# Fitting a minibinder to a DUF1398 protein

How does a small protein grip a surface that mixes oily side chains, charged groups and exposed backbone? Nonpolar surface needs covering, while polar groups need partners to replace the water they lose. A 90-residue minibinder faces this problem on a DUF1398 domain-containing protein from Streptomycetaceae. Every structure and outcome here comes from prediction, and none from a binding experiment.

Target sequence: MDAIGQLRAALERGAAVRPQVGGFPYLAESLRQAGVTRCRMAVPANAFLYLTEHGDIVVQGEPLVTGFATAPPFDRAALVEALRADQAGRTTFPEFVRGCWDAGIAWYDVDTTARTCTYYGTAGDSYTEDYPAVTLP

Starting binder: SELKKILKELKEELKKDKLTSEKLFDLMMKYESPPFAGIVPEGEKVTKEQALKLIDEMLKKEKVNPNDLMRVLRMIFIYFKNNGKIFKIN

Predicted starting complex, target first:
């Protein structure tokens, strides 16, 4: 199975096994088991770069922002609020992406080995959280 | 001056086949306005020689602006796609 096929299978597995509450760790572990070491998300572009043992892959969604737009100021409290809402199953992914942008997040990075998510603004600000290890069914 | 330093690094790394998808992606995220809107260009085929030539043209300028860098980064991205170094889904 080629790199694209392995990523698709991992994304499908992650979606199938994740609970509505606290589901992200299950998606991330599905990706890790498929050889994804790092995932980077460009918030305004709604685009992912997956660094995998089988090749690097860009997944392009519908851009959140088009044209020249300045990111809002970095707002750690707003970011944490968006994170907790998503972790509680209260937001869809598009709503989460919008919440990140409104909190001043230009991109974020998932390290599947360290189990960390780091959220970056445009002026050098960042915020890092760990996520728990999980066992896939 | 900072942008010229980046262009010199890109030139050497591209010539030596050492430029990573990660560095390319990160630079595009940092210097696109808005950051990373439309990261996957739909352009025609681009050769390594064409990308290196554009870098040399930018380095000859007295001052390089972010749009100049983004033109270079987009050409390199197309080159990477053409050569299977990076894949695209969607």
């Amino acid at each position: 199975m080629d790199a694209i096929g392995q990523l698709r299978a991992a994304l499908e597995r992650g979606a199938a096994v994740r609970p509505q509450v606290g589901g992200f760790p299950y998606l991330a572990e599905s990706l890790r088991q498929a050889g994804v070491t790092r995932c980077r998300m460009a918030v305004p572009a709604n685009a992912f770069l997956y660094l995998t043992e089988h090749g690097d892959i860009v997944v392009q969604g519908e851009p959140l922002v088009t044209g020249f737009a300045t990111a809002p100021p970095f707002d750690r409290a707003a970011l944490v609020e968006a994170l907790r809402a998503d972790q509680a199953g209260r937001t869809t992914f598009p709503e989460f992406v919008r919440g990140c942008w409104d909190a001043g997040i230009a991109w974020y990075d998932v390290d599947t080995t360290a189990r960390t998510c780091t959220y970056y603004g445009t002026a050098g600000d960042s915020y890092t959280e760990d996520y728990p290890a999980v066992t896939l069914p | 001056s900072e942008l010229k330093k980046i262009l010199k690094e890109l030139k050497e790394e591209l010539k030596k086949d050492k430029l990573t998808s990660e560095k390319l992606f990160d630079l595009m995220m940092k210097y696109e306005s808005p950051p990373f809107a439309g990261i996957v260009p739909e352009g025609e085929k681009v050769t390594k020689e064409q990308a290196l030539k554009l870098i040399d043209e930018m380095l000859k300028k007295e001052k390089v602006n972010p749009n100049d860098l983004m033109r270079v980064l987009r050409m390199i991205f197309i080159y990477f796609k053409n050569n299977g170094k990076i894949f695209k889904i969607n």

All substitutions are in the binder. Each design is compared with the parent sequence, meaning the best one so far.

## Design 1

Q: What follows from F25H and A37F?

A: The design underperforms in silico. F25, in helix 2, rests against target R40, F48 and L49, while loop residue A37 grazes target V65. The new complex cannot be placed reliably, so contacts offer no explanation.

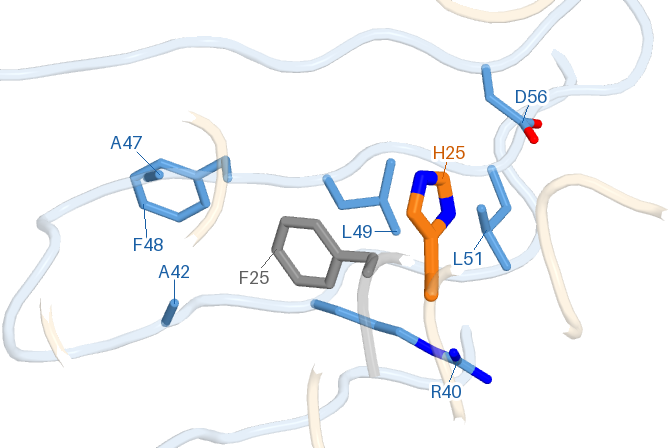
F25H near target R40, F48 and L49, with the old side chain gray, the new one orange and target residues blue. These views use one predicted model apiece and draw its polar contacts as dashes; the discussion ignores those that don't recur across predictions.

## Design 2

Q: How do K81I and F87S fare?

A: They are predicted to bind better, and both enter the parent sequence. Position 81, in helix 4, makes no lasting target contact either way. On the binder's strand, S87 gives up phenylalanine's contacts with target A3 and I57 but keeps target I4 and the backbone hydrogen bonds to target D56 and V58. A smaller side chain may let the strands pair more comfortably, though neither substitution is tested alone.

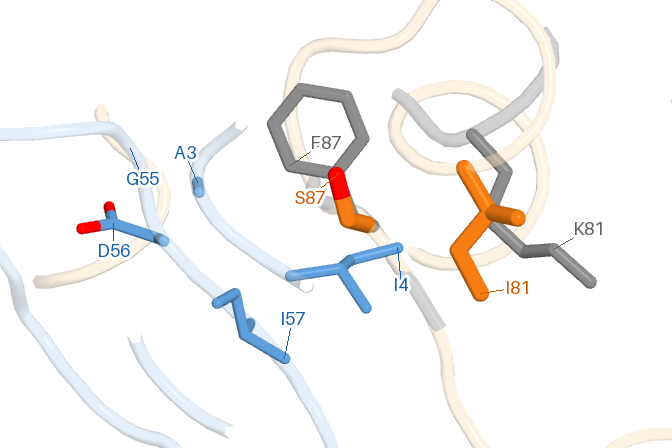
F87S and K81I, with target A3, I4, D56 and I57.

## Design 3

Q: What is the effect of F25Y with F77I?

A: The calculation disfavors it. Y25 keeps target L49 but trades target R40 for W107. In helix 4, I77 loses phenylalanine's contact with target V58. Binder M28 and M29 newly reach target W107 and Y120, respectively, apparently without compensating.

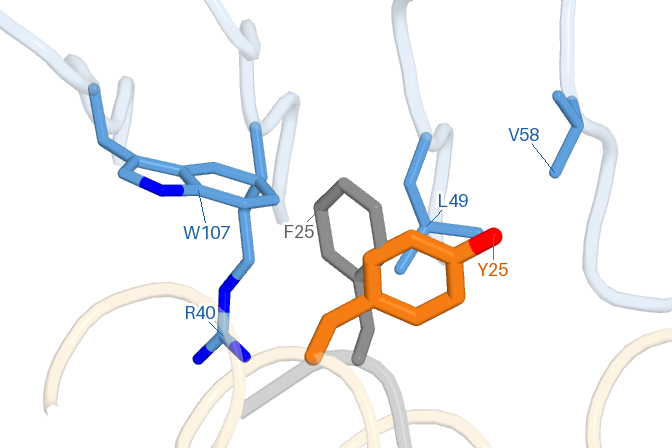
F25Y among target R40, L49 and W107.

## Design 4

Q: What happens with F25L and F77L?

A: This design scores below the parent sequence. L25 holds target L49 but lets go of R40, and L77 leaves target V58. Leucine preserves oiliness but lacks a ring's reach and flat face, which may matter at either position.

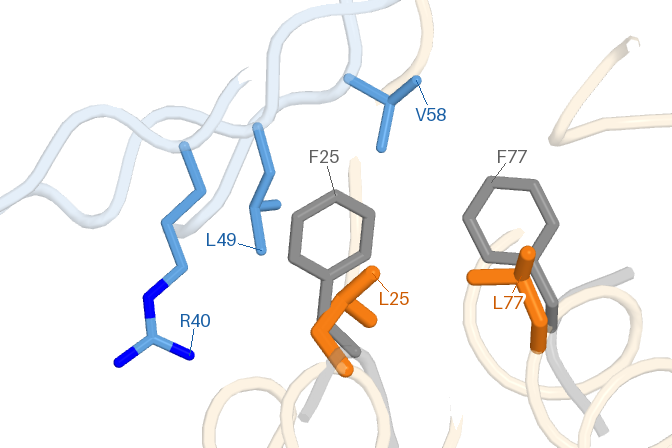
F25L and F77L beside target R40, L49 and V58.

## Design 5

Q: How does the binder respond to P35L and F77K?

A: It is predicted to bind far worse. Loop residue 35 moves from target A106 to V65, G67 and F68, while K77 loses target V58. Removing proline may loosen the loop, and lysine replaces a nonpolar contact with a charge; either could be costly.

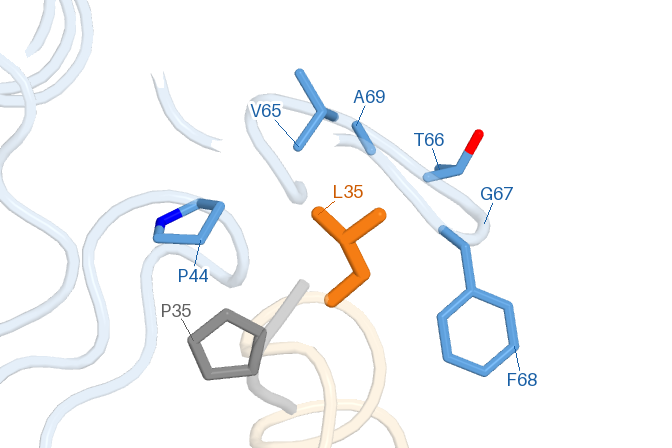
P35L near target V65, G67 and F68, with the old binder overlaid on the new pose.

## Design 6

Q: What comes of F25Y with S33F?

A: The pair is expected to hurt. Y25 retains both target R40 and L49, while loop residue 33 loses its faint touch on target F68 and A69. Tyrosine's hydroxyl may be awkward to bury, or F33 may be left exposed, but the contacts settle little.

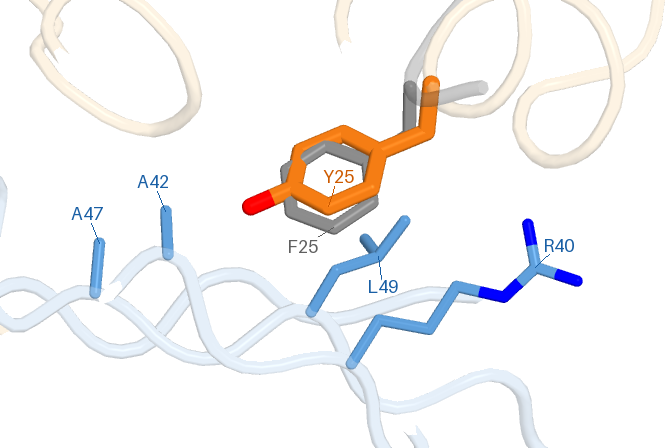
F25Y against target R40 and L49.

## Design 7

Q: Where do S21V and N90D leave the binder?

A: It scores below the parent sequence. S21, in helix 2, hydrogen-bonds to target D56; valine touches target L49 and D56 but cannot supply that bond. Terminal position 90 only brushes target Q60, before and after. Depriving a carboxylate of its partner is the likelier cost.

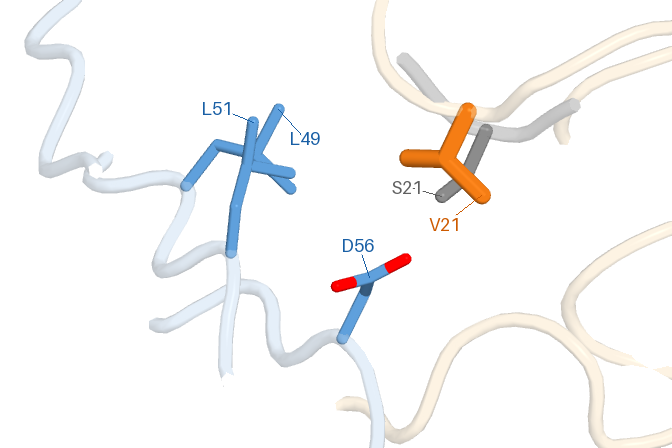
S21V beside target L49 and D56.

## Design 8

Q: What results from S21G and F77R?

A: The design underperforms in silico. G21 loses the hydrogen bond to target D56, and R77 loses contact with target V58. Glycine, like valine, lacks a hydroxyl, which fits a role for serine's bond, although arginine may share the blame.

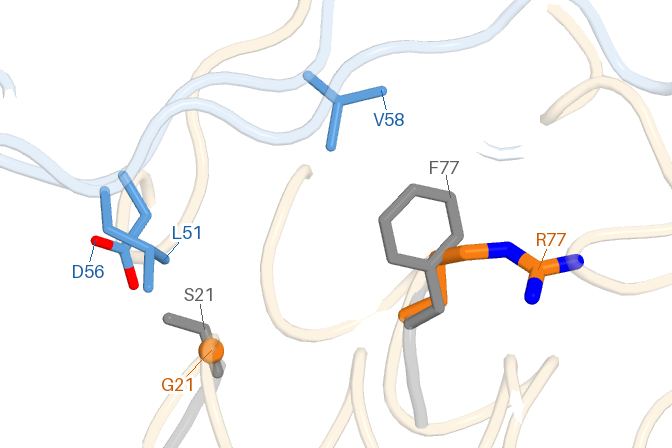
S21G and F77R, with target L51, D56 and V58.

## Design 9

Q: What do P34E and F77L do?

A: The prediction is about level, and the parent sequence stays. P34 lies against target P44 and F68, whereas E34 merely skims target F68 and A69. L77 again leaves target V58. New contacts, including a hydrogen bond from binder E32 to target W107, may offset these losses.

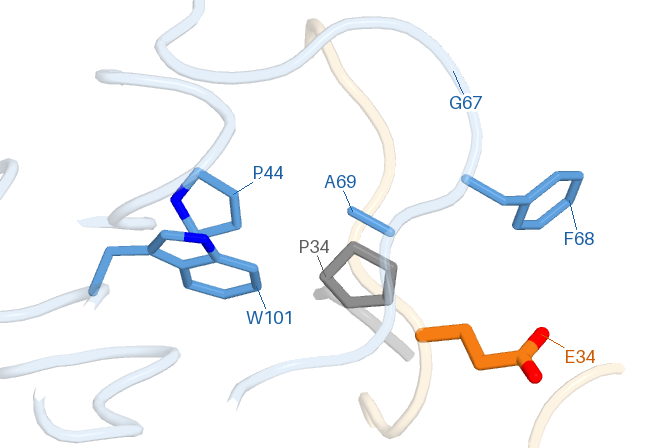
P34E near target P44, F68 and A69.

## Design 10

Q: How are F36L and K88R judged?

A: They are disfavored by the calculation. Loop residue F36 covers target A42, A45 and A47, but leucine hardly reaches A45. Strand position 88 has only glancing contacts with either side chain. Small alanines leave room for a large ring, so leucine probably underfills this patch.

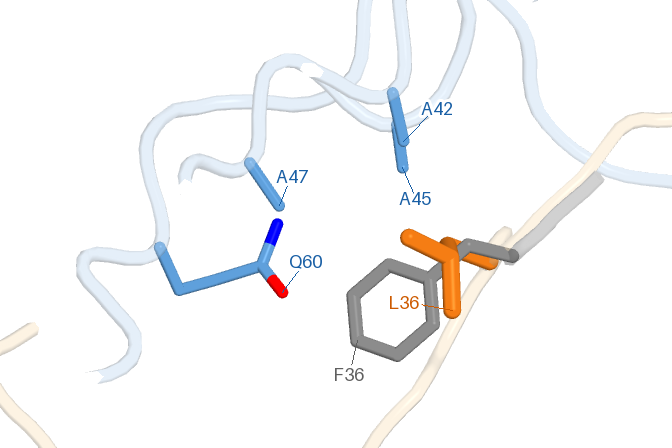
F36L over target A42, A45 and A47.

## Design 11

Q: What is the outcome of D26E with S33F?

A: Predicted binding is worse. D26, in helix 2, forms a salt bridge with target R40 that the longer glutamate fails to keep, suggesting that geometry matters as well as charge. F33 now reaches target A106 and T122, while binder F36 loses target A45.

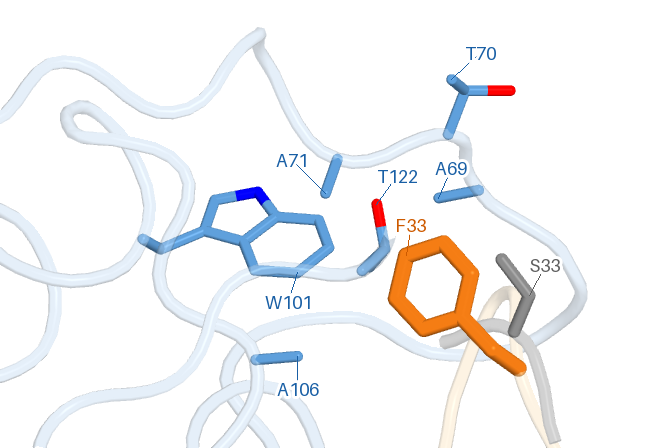
S33F near target A106 and T122.

## Design 12

Q: What follows from F25R and V40M?

A: The design scores far below the parent sequence. R25 abandons target R40 and L49 for L51 and a salt bridge with target D56. Loop position 40 loses its slight contact with target Q60. The binder shifts, breaking both its S21 hydrogen bond to target D56 and its E22 salt bridge with target R40. One new ion pair seems to displace a better network.

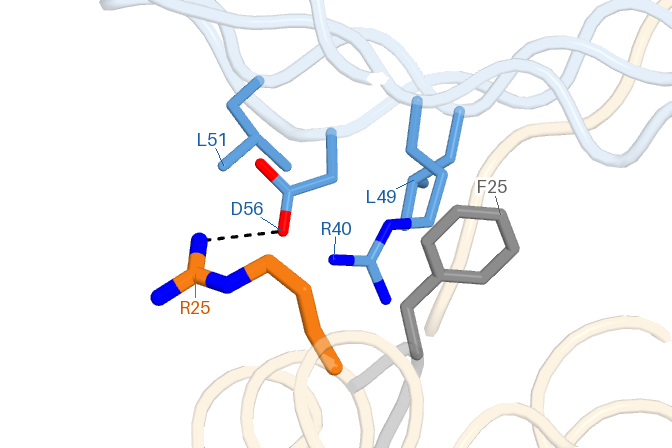
F25R among target R40, L49, L51 and D56.

## Design 13

Q: How do F25G and S87F compare with the parent sequence?

A: They are expected to hurt greatly. With no side chain, G25 scarcely meets target R40 or L49, and glycine may also weaken the helix. F87 regains target A3 and I57 with the strand pairing intact, but those extra contacts do not rescue the design.

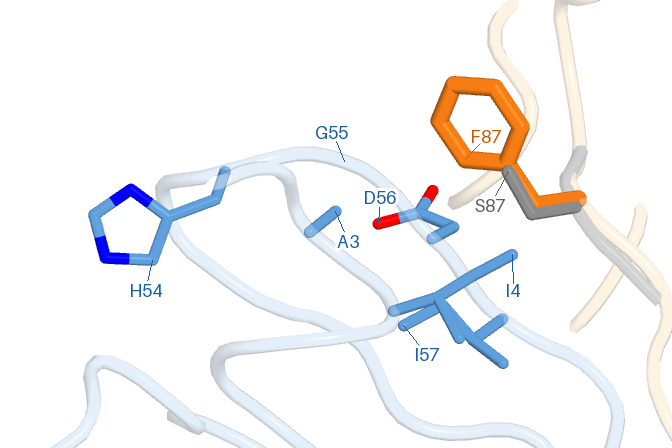
S87F beside target A3, I4 and I57.

## Design 14

Q: What happens with F25L and K85E?

A: The design underperforms in silico. L25 again keeps target L49 and loses R40, consistent with a preference for phenylalanine. Loop position 85 stays at the fringe of target D56, where glutamate could add repulsion.

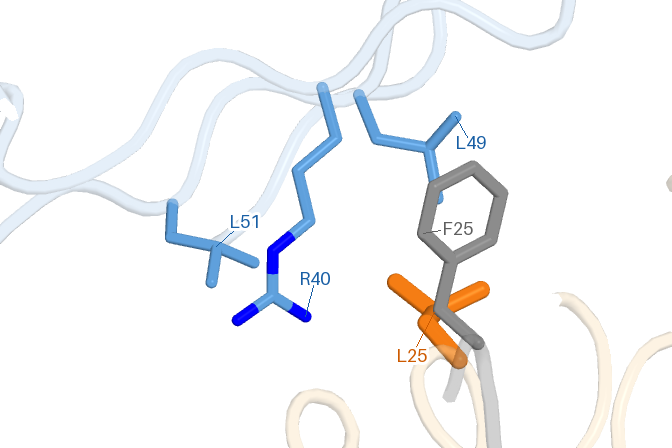
F25L near target R40, L49 and L51.

## Design 15

Q: What is the effect of E32M and N82E?

A: The design is predicted to bind far better and becomes the parent sequence. Loop residue E32 has no stable target contact, whereas M32 settles against target P44 and A106. Binder P35 gains target G67, and binder F36 exchanges target A45 for P44 and V65. Position 82, in helix 4, stays off the interface. Flexible, nonpolar methionine plausibly fills the patch and reseats the loop, though its effect is not isolated.

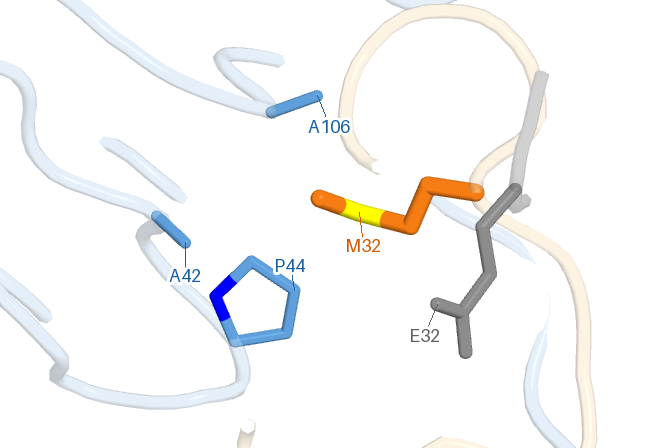
E32M beside target A42, P44 and A106.

## Design 16

Q: What results from E22A and F77L?

A: The calculation finds little difference, so the parent sequence stands. In helix 2, A22 keeps target L51 but loses glutamate's salt bridge with target R40. L77 leaves target V58, and binder F25 slides from target R40 toward L51. Both lost side chains appear dispensable here, perhaps because binder D26 still pairs with target R40.

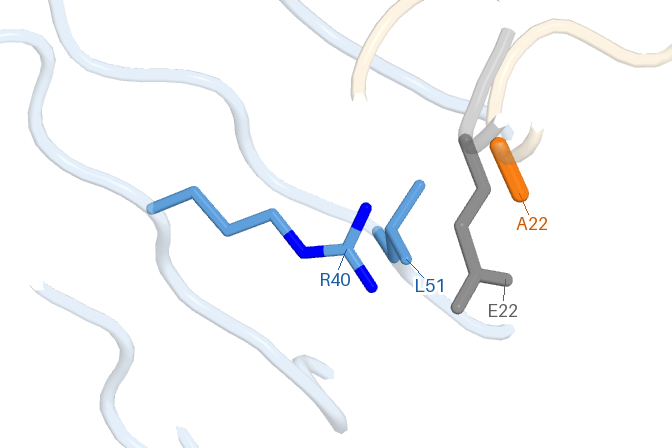
E22A near target R40 and L51.

## Design 17

Q: How do I86L and S87F fare?

A: They score below the parent sequence. Loop residue 86 adds target D56 to its contacts with I57 and V58, while F87 adds target A3, G55 and I57. The binder shifts, however, pulling its M29 off target W107 and its M32 off target P44. Bulk beside the paired strands may lever distant contacts apart.

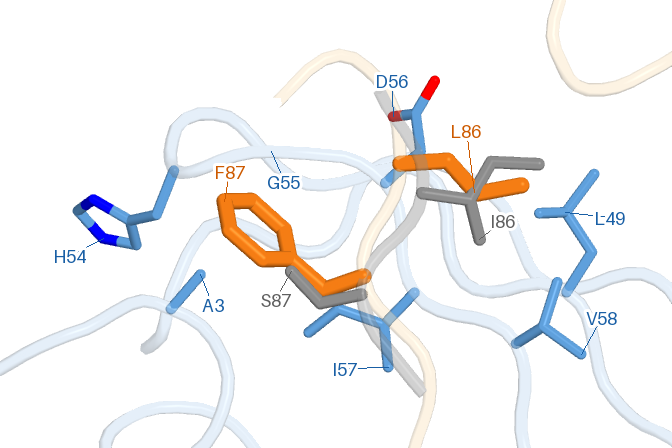
S87F and I86L along target G55, D56, I57 and V58.

## What the predictions favor

The best binder is design 15, which carries E32M, K81I, N82E and F87S and far outperforms the start in silico.

Final binder: SELKKILKELKEELKKDKLTSEKLFDLMMKYMSPPFAGIVPEGEKVTKEQALKLIDEMLKKEKVNPNDLMRVLRMIFIYFIENGKISKIN

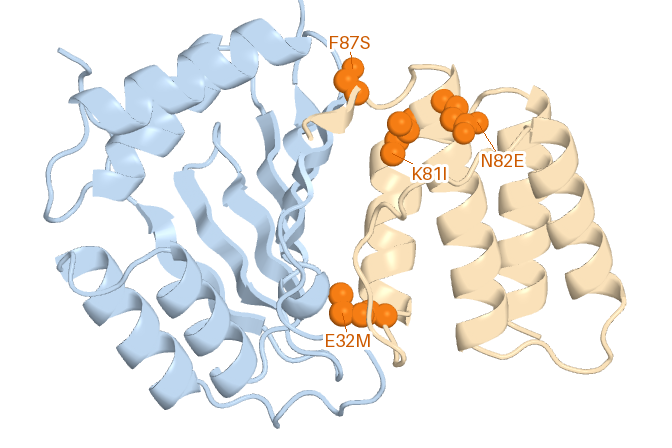
The final complex, with the target pale blue, the binder pale orange and side chains that differ from the start as orange spheres.

Because substitutions come in pairs, preferences at single positions remain inferences. On helix 2, the predictions favor F25 against target R40 and L49; every design replacing it does worse. Beside it, they favor serine's hydroxyl at 21 for target D56 and a short acid at 26 for target R40.

In the binder's loop, they favor nonpolar M32 against target P44 and A106, proline at 35, and a large ring at 36, which finally nestles among target P44, V65 and W101. The binder's strand pairs with target D56 and V58 through backbone hydrogen bonds, with small S87 and nonpolar I89 meeting target I4.

Binder positions 22 and 34 look more forgiving, and 77 can accept leucine. The calculations argue against charge at 25 or 77, phenylalanine at 33 or 87, and local gains in contact that pull the rest of the interface out of place.